# Mutating a nanobody against an OmpA family protein

The target was an OmpA family protein, possibly a single domain of it: MIRALLLLLAMMAPAAAQLRDFSCVGAERLEGDAVSLDFQRGADRLTPEAIAVLAPLAESGKAAPERNFCVLGFAASPEGGAQTASRLAARRARAVALQLSQLGIERDRVRAEARTRGFSTPREGRGVDRRAGARIILLPLS

The starting nanobody, numbered sequentially along its chain: QVQLVESGGGLVQAGGSLRLSCAASGSLSRIFFMGWYRQAPGKQRELVAAITSDGVIVYADSVKGRFTLSRDNAKNTVYLQMNSLKPEDTAVYYCNVYDRRPYWGQGTQVTVSS

A model of the two together, with the target as the first chain:
Amino acid sequence: MIRALLLLLAMMAPAAAQLRDFSCVGAERLEGDAVSLDFQRGADRLTPEAIAVLAPLAESGKAAPERNFCVLGFAASPEGGAQTASRLAARRARAVALQLSQLGIERDRVRAEARTRGFSTPREGRGVDRRAGARIILLPLS
Amino acid sequence: QVQLVESGGGLVQAGGSLRLSCAASGSLSRIFFMGWYRQAPGKQRELVAAITSDGVIVYADSVKGRFTLSRDNAKNTVYLQMNSLKPEDTAVYYCNVYDRRPYWGQGTQVTVSS
Repeated sequence: MIRALLLLLAMMAPAAAQLRDFSCVGAERLEGDAVSLDFQRGADRLTPEAIAVLAPLAESGKAAPERNFCVLGFAASPEGGAQTASRLAARRARAVALQLSQLGIERDRVRAEARTRGFSTPREGRGVDRRAGARIILLPLS
Repeated sequence: QVQLVESGGGLVQAGGSLRLSCAASGSLSRIFFMGWYRQAPGKQRELVAAITSDGVIVYADSVKGRFTLSRDNAKNTVYLQMNSLKPEDTAVYYCNVYDRRPYWGQGTQVTVSS
């Protein structure tokens, strides 16, 4: 009886739910269902305005369960140099990914990535503040 | 340059109704969502209701069943019907349109007297 129960539990593991195959390479250039968020200098905590802007985006994601999210974190060099900026960018991306999970988005639909180069010009017009931000893209279907 | 024209608002007794309207115009590309946020004195700005380009509507829990958001896509206009108003609905209501960045209206005062 114990051996049969252990086999049944092993067979019930949700292996398919652990992996989704999608890429965030070049996602910072995508138009469409995307928002950009501001952070205070040196901070990785979401502002109340950032949380509010995420809510409509998360609802779109719930209405389209086949679409996945890319969360791109940014920090500028004036926020503490290249290594500190890389770590801050990563923390910002993770903070946003956690917020999306709290809003009901499945974790396997979200990739959180730092963009450590911080060299994109702020004038590219896609709503990204490379200095102090994050960009969240609900990816189109392939 | 995006322009938001807000209308509605004012003073109303508890249990009353108001209708807010916001028309977006100017250099619009693709509106991702539009709707209403509010801010009461001493509180943070909060989402009230928004509609996405896919037609998905979200409401704050505190307004569900009392407020109705609707959109006229041809006019890029969103309407907020506010029924059964309560004193705690008193706030400045801001139109919000997201098209590559957020655009905010100047705000309109809604005051609900008890």

Every structure and outcome here reflects how a computer model saw the interface, and none was measured in a laboratory.

## 1. F33R/Y98S

The first variant, F33R/Y98S, was predicted to bind far worse than the starting design, our template for further mutations. The binder's Phe33, in CDR1, had rested against Val53 and Pro56 on a target helix. Its Tyr98, in CDR3, had touched the target's Val35 and Val53 and hydrogen-bonded to the backbone of Ser36. The variant found no reliable placement, perhaps because a charged arginine and a small serine covered that nonpolar surface poorly.

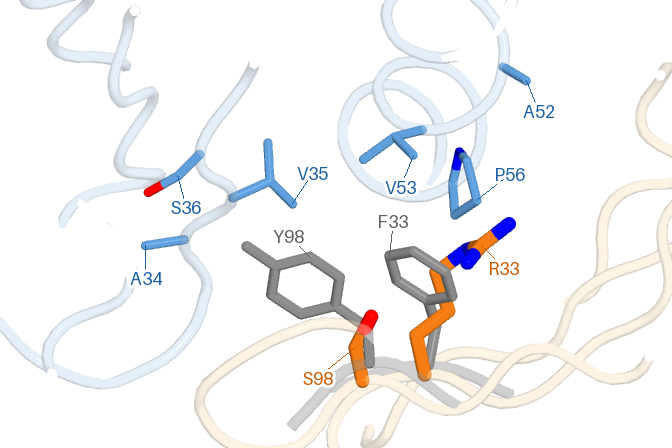
F33R/Y98S laid onto the template's pose near target Val35, Ser36, Val53 and Pro56, with old side chains gray, new ones orange and target residues blue. These views use one predicted model apiece and draw its polar contacts as dashes; some don't hold up in repeat predictions, and the text doesn't count them.

## 2. R30Y/F32R

With R30Y/F32R, both in CDR1, predicted binding was worse. The binder's Arg30 had touched target Gly32 and formed a salt bridge with Asp33, which tyrosine only grazed. The new Arg32 took over that bridge and hydrogen-bonded to the target backbone at Glu31 and Gly32, but gave up Phe32's contacts with target Ala34, Val35 and Leu57. The polar gains apparently did not cover the pair's losses.

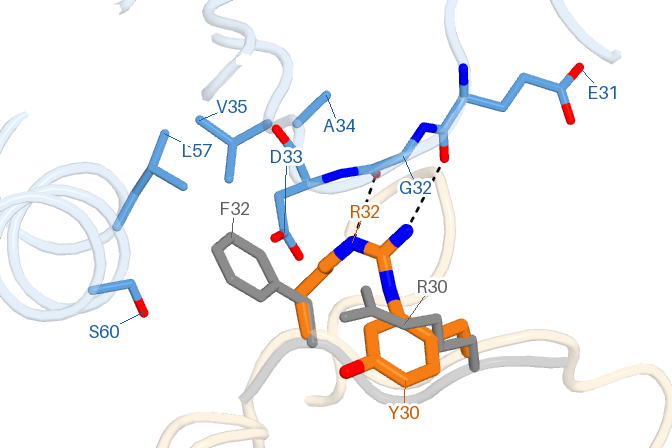
R30Y/F32R beside target Glu31, Gly32, Asp33, Val35 and Leu57.

## 3. F32H

Next came F32H, with far worse predicted binding. The binder's Phe32 had lain across target Asp33, Ala34, Val35 and Leu57, whereas the histidine variant could not be placed with confidence. Histidine keeps a flat ring, but its polar nitrogens may have suited this mostly greasy patch badly.

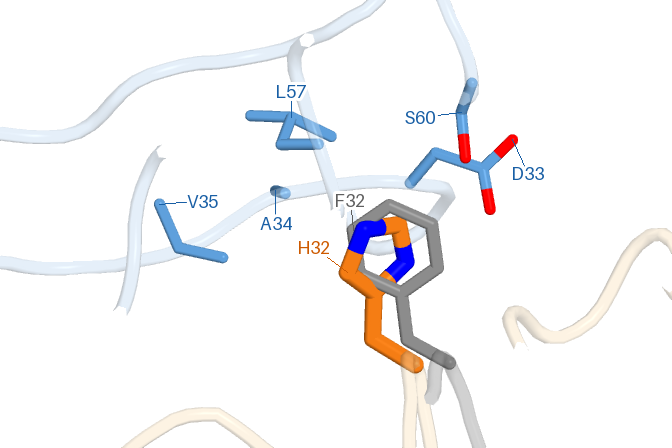
F32H with target Asp33, Ala34, Val35 and Leu57.

## 4. Y98F

Y98F was predicted to bind far worse. It removed just one hydroxyl from the binder, the likely partner of the target's Ser36 backbone, and the pose became uncertain. A ring in this spot may have needed that hydrogen bond to hold it against target Val35 and Val53.

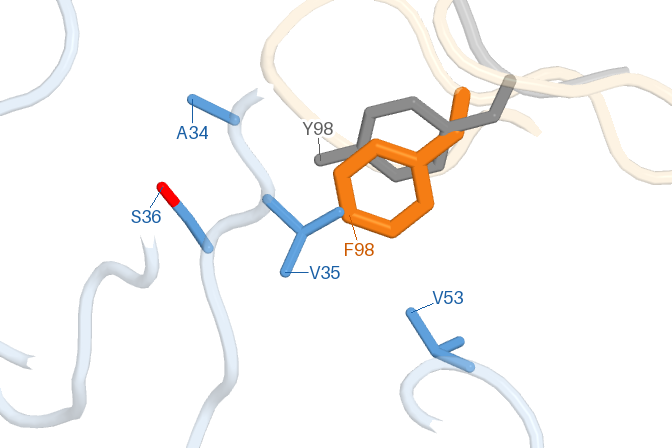
Y98F near target Val35, Ser36 and Val53.

## 5. R30I/F32M

The model expected R30I/F32M to bind worse, and gave it no dependable pose. Isoleucine could not reproduce the salt bridge from the binder's Arg30 to target Asp33, and flexible methionine replaced the ring beside target Val35 and Leu57. Either mutation could have been responsible.

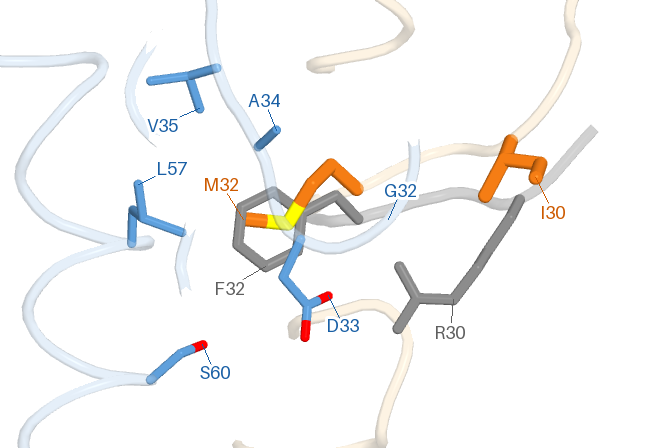
R30I/F32M beside target Gly32, Asp33, Val35 and Leu57.

## 6. F32P

For F32P, the prediction was far worse binding. The ring that had reached target Val35 and Leu57 was gone, and no clear arrangement emerged. Proline restricts the backbone and lacks an amide hydrogen, so it may have distorted the binder's CDR1 loop.

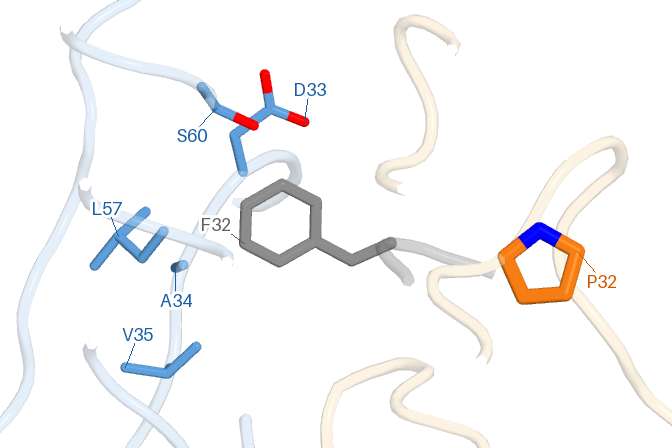
F32P laid onto the template's pose, with target Asp33, Ala34, Val35 and Leu57.

## 7. F32Y/A50W

F32Y/A50W was also predicted to bind far worse. It added a hydroxyl to the binder's ring near target Val35 and Leu57, and put a large indole in CDR2 where little Ala50 had touched target Pro56. Crowding at either site was plausible, but the modelled complex was too uncertain to tell.

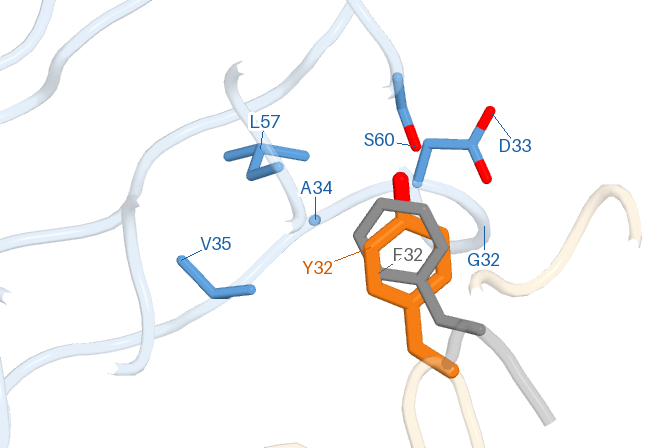
F32Y near target Asp33, Ala34, Val35 and Leu57.

## 8. R30K/F33W

The pair R30K/F33W left predicted binding far worse, with no trustworthy pose. Both mutations looked conservative, but lysine lacks the flat guanidinium group that the binder's Arg30 had offered target Asp33. Tryptophan, too, needs more room than Phe33 had occupied against target Val53 and Pro56. Their effects could not be separated.

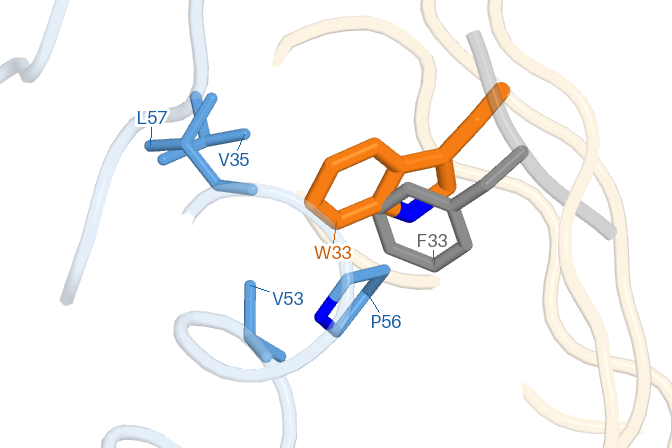
F33W with target Val35, Val53, Pro56 and Leu57.

## 9. F32W

On its own, F32W was expected to bind worse. The binder's old contacts from target Asp33 to Val35, and with Leu57, gave way to an unresolved interface. Tryptophan offers more nonpolar surface, but its shape may not have fitted between the target's strand and helix.

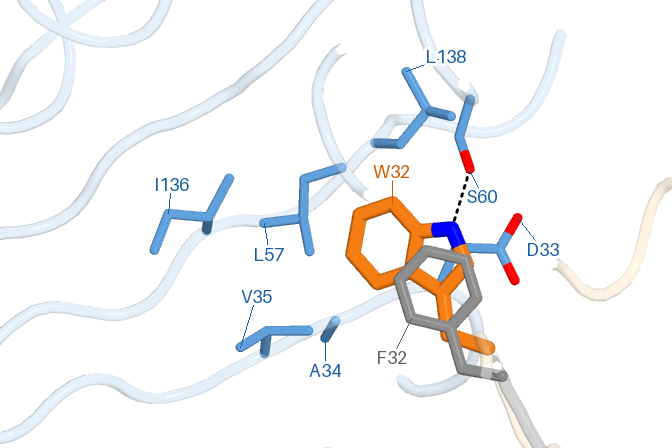
F32W among target Asp33, Ala34, Val35, Leu57, Ile136 and Leu138.

## 10. R100Y

Turning to CDR3, R100Y was predicted to bind worse. The binder's Arg100 had made no consistent contact, while tyrosine met target Glu31, Ala34 and Pro122 and formed a backbone-to-backbone hydrogen bond with Ser36. The pose shifted, adding a backbone hydrogen bond between binder Ser27 and target Arg123. These gains did not explain the decline, a reminder that extra contacts need not improve a design.

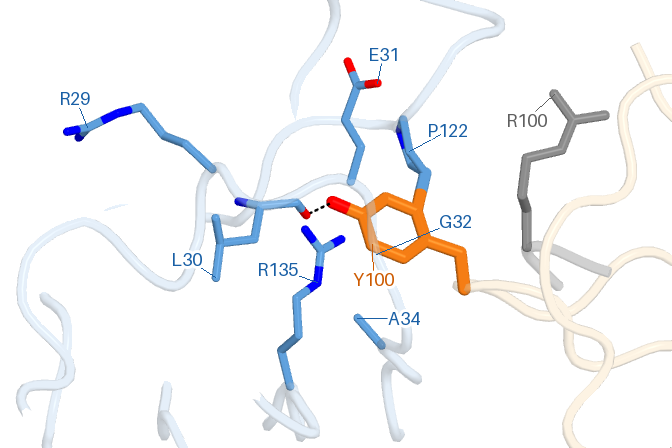
R100Y beside target Glu31, Ala34 and Pro122.

## 11. F32K/R100K

Predicted binding was far worse for F32K/R100K, which never settled into a convincing pose. The binder's position 100 kept its charge and had no steady contact to lose. Suspicion therefore fell on the charged Lys32, replacing a ring beside target Val35 and Leu57, although it was not tested alone.

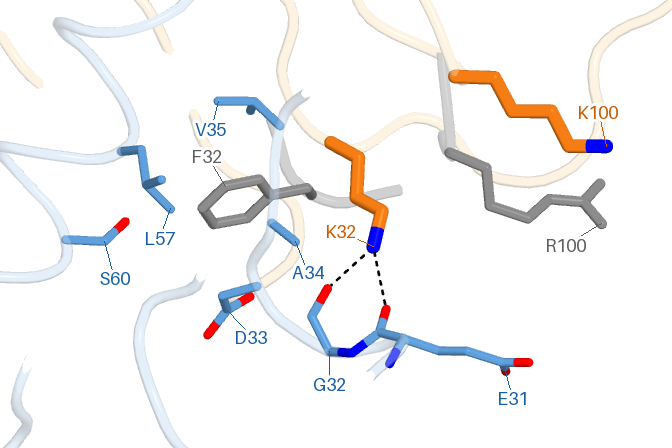
F32K/R100K near target Glu31, Asp33, Val35 and Leu57.

## 12. F32I

F32I was predicted to bind better, and it became the new template. Of the four target residues that the binder's Phe32 had touched, isoleucine kept only Asp33. Meanwhile binder Ser53, in CDR2, gained a hydrogen bond to that same aspartate. One reading is that a compact, branched side chain let the neighboring loops sit more favorably, since its own contacts did not account for the gain.

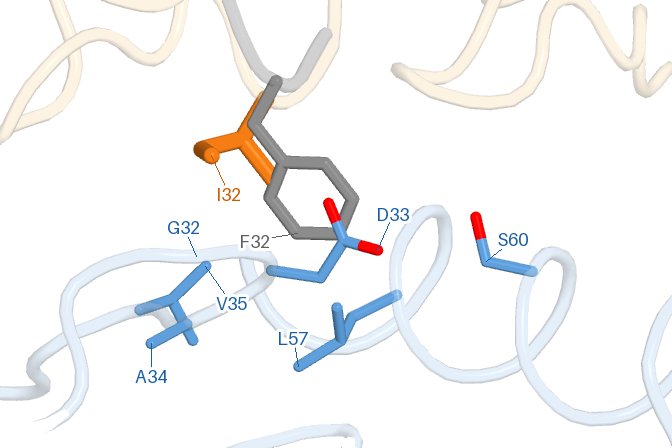
F32I with target Asp33, Ala34, Val35 and Leu57.

## 13. P102E

On this Ile32 template, P102E gave far worse predicted binding. The binder's Pro102, in CDR3, had touched target Val53, and so did the glutamate, so the contacts alone offered no explanation. A negative charge may have been unwelcome beside that nonpolar residue and near the target's Glu49.

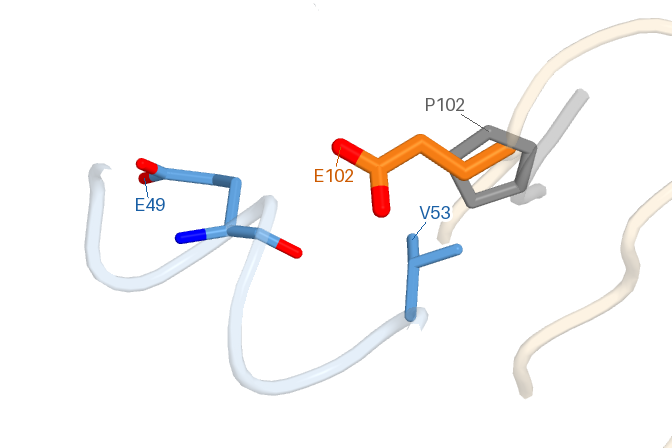
P102E beside target Glu49 and Val53.

## 14. F33Y/Y98W

The double mutation F33Y/Y98W was predicted to bind far worse. It enlarged both binder rings that had met target Val53, and removed the tyrosine that had hydrogen-bonded to target Ser36. No reliable pose remained, possibly because the shared space could not take the added bulk.

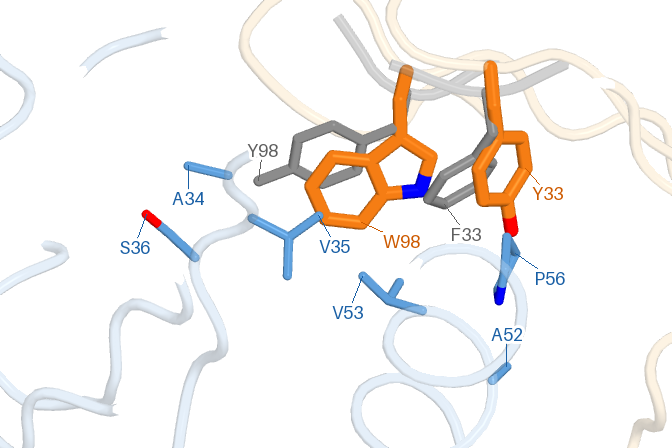
F33Y/Y98W laid onto the template's pose, with target Val35, Ser36, Val53 and Pro56.

## 15. R101Y

For R101Y, the model expected worse binding. The binder's Arg101, in CDR3, had sat close to another positive charge, target Arg130. Tyrosine removed that pairing, leaned on target Pro122 and hydrogen-bonded to its backbone. All of this looked favorable locally, so the contacts left the outcome unexplained.

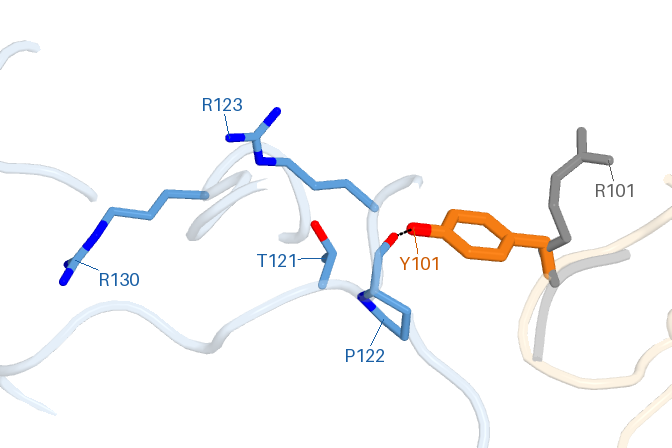
R101Y near target Pro122, Arg123 and Arg130.

## 16. Y98F

Tried on the Ile32 template, Y98F was again predicted to bind far worse. The binder's Tyr98 had still touched target Val35 and Val53 and bonded to the Ser36 backbone, and without its hydroxyl the placement was once more uncertain. The repeat supported the idea that this ring relied on a polar anchor.

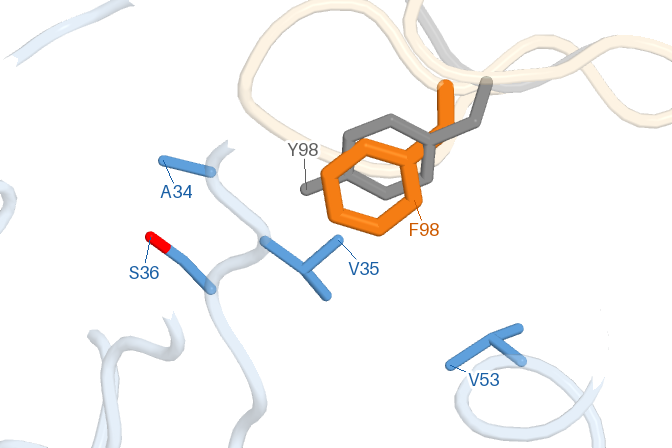
Y98F with target Ala34, Val35, Ser36 and Val53.

## 17. Y98L/P102L

With Y98L/P102L, predicted binding was better, and both mutations were carried forward. The binder's Leu98 gave up target Ser36 and Val53, kept Val35, and reached Pro56 and Leu57. Its Leu102 held the proline's contact with target Val53 and added Ala52.

The pose shifted as well. Binder Ile32 gained a backbone hydrogen bond with target Ser60, and binder Arg30 lay against target Asp33 while approaching the like-charged Arg67. Binder Phe33 left target Val53, and framework Tyr37 lost its contact and hydrogen bond with target Ala52. Together, the leucines seem to have supported a different nonpolar fit that could do without the Ser36 bond, though neither could be credited alone.

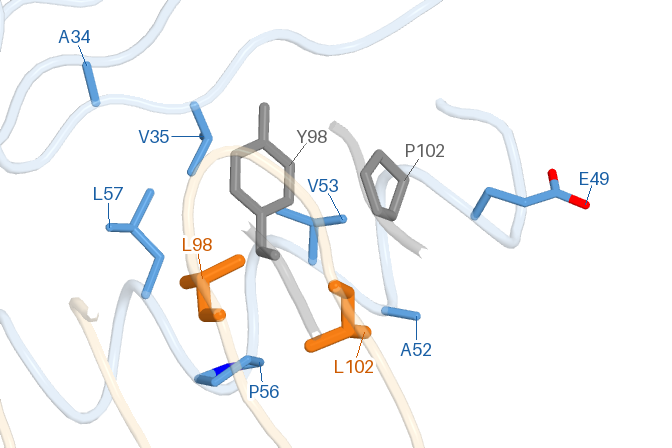
Y98L/P102L against target Val35, Ala52, Val53, Pro56 and Leu57.

## The resulting design

The best design overall carried F32I/Y98L/P102L. Its modelled interface was confident, and it was predicted to bind far better than the starting nanobody.

Its sequence: QVQLVESGGGLVQAGGSLRLSCAASGSLSRIIFMGWYRQAPGKQRELVAAITSDGVIVYADSVKGRFTLSRDNAKNTVYLQMNSLKPEDTAVYYCNVLDRRLYWGQGTQVTVSS

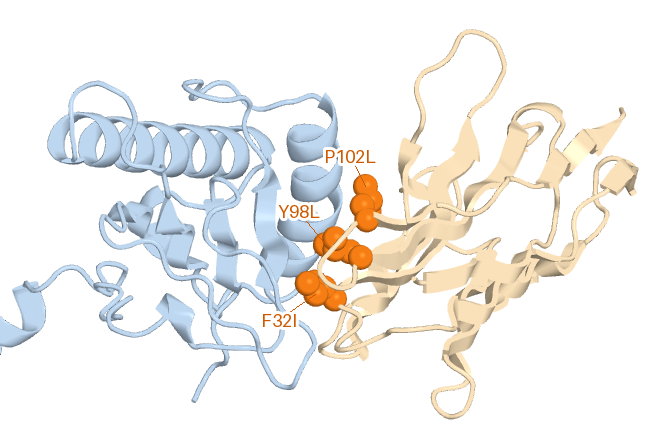
The whole final complex, with the target pale blue, the binder pale orange and the side chains changed by F32I/Y98L/P102L as orange spheres.

## What this target wants

The predictions favored nonpolar cover for the target's Val35 and for the helix face formed by Ala52, Val53, Pro56 and Leu57. Leucines at binder positions 98 and 102 supplied it as a pair, with Phe33 against target Pro56 and Glu59. At binder position 32, only isoleucine improved on phenylalanine, ending up against target Asp33 and Ala34.

Around that patch, the favored design matched charges and hydrogen bonds. Binder Arg30 formed a salt bridge with target Asp33, binder Ser53 hydrogen-bonded to the same residue, and binder Asp54 paired with target Arg67. The binder's Leu47, Thr52 and Val56 lined the helix at target Glu59, Ser60 and Ala63, respectively.

The predictions argued against histidine, proline or tryptophan at binder position 32, phenylalanine at 98, glutamate at 102, and tyrosine at 100 or 101. Variants that replaced Arg30 or Phe33, or put a charge at 32, also fared worse, though always alongside another mutation. Overall, the model favored medium-sized, branched hydrophobic side chains on the nonpolar patch, with polar partners around its edge.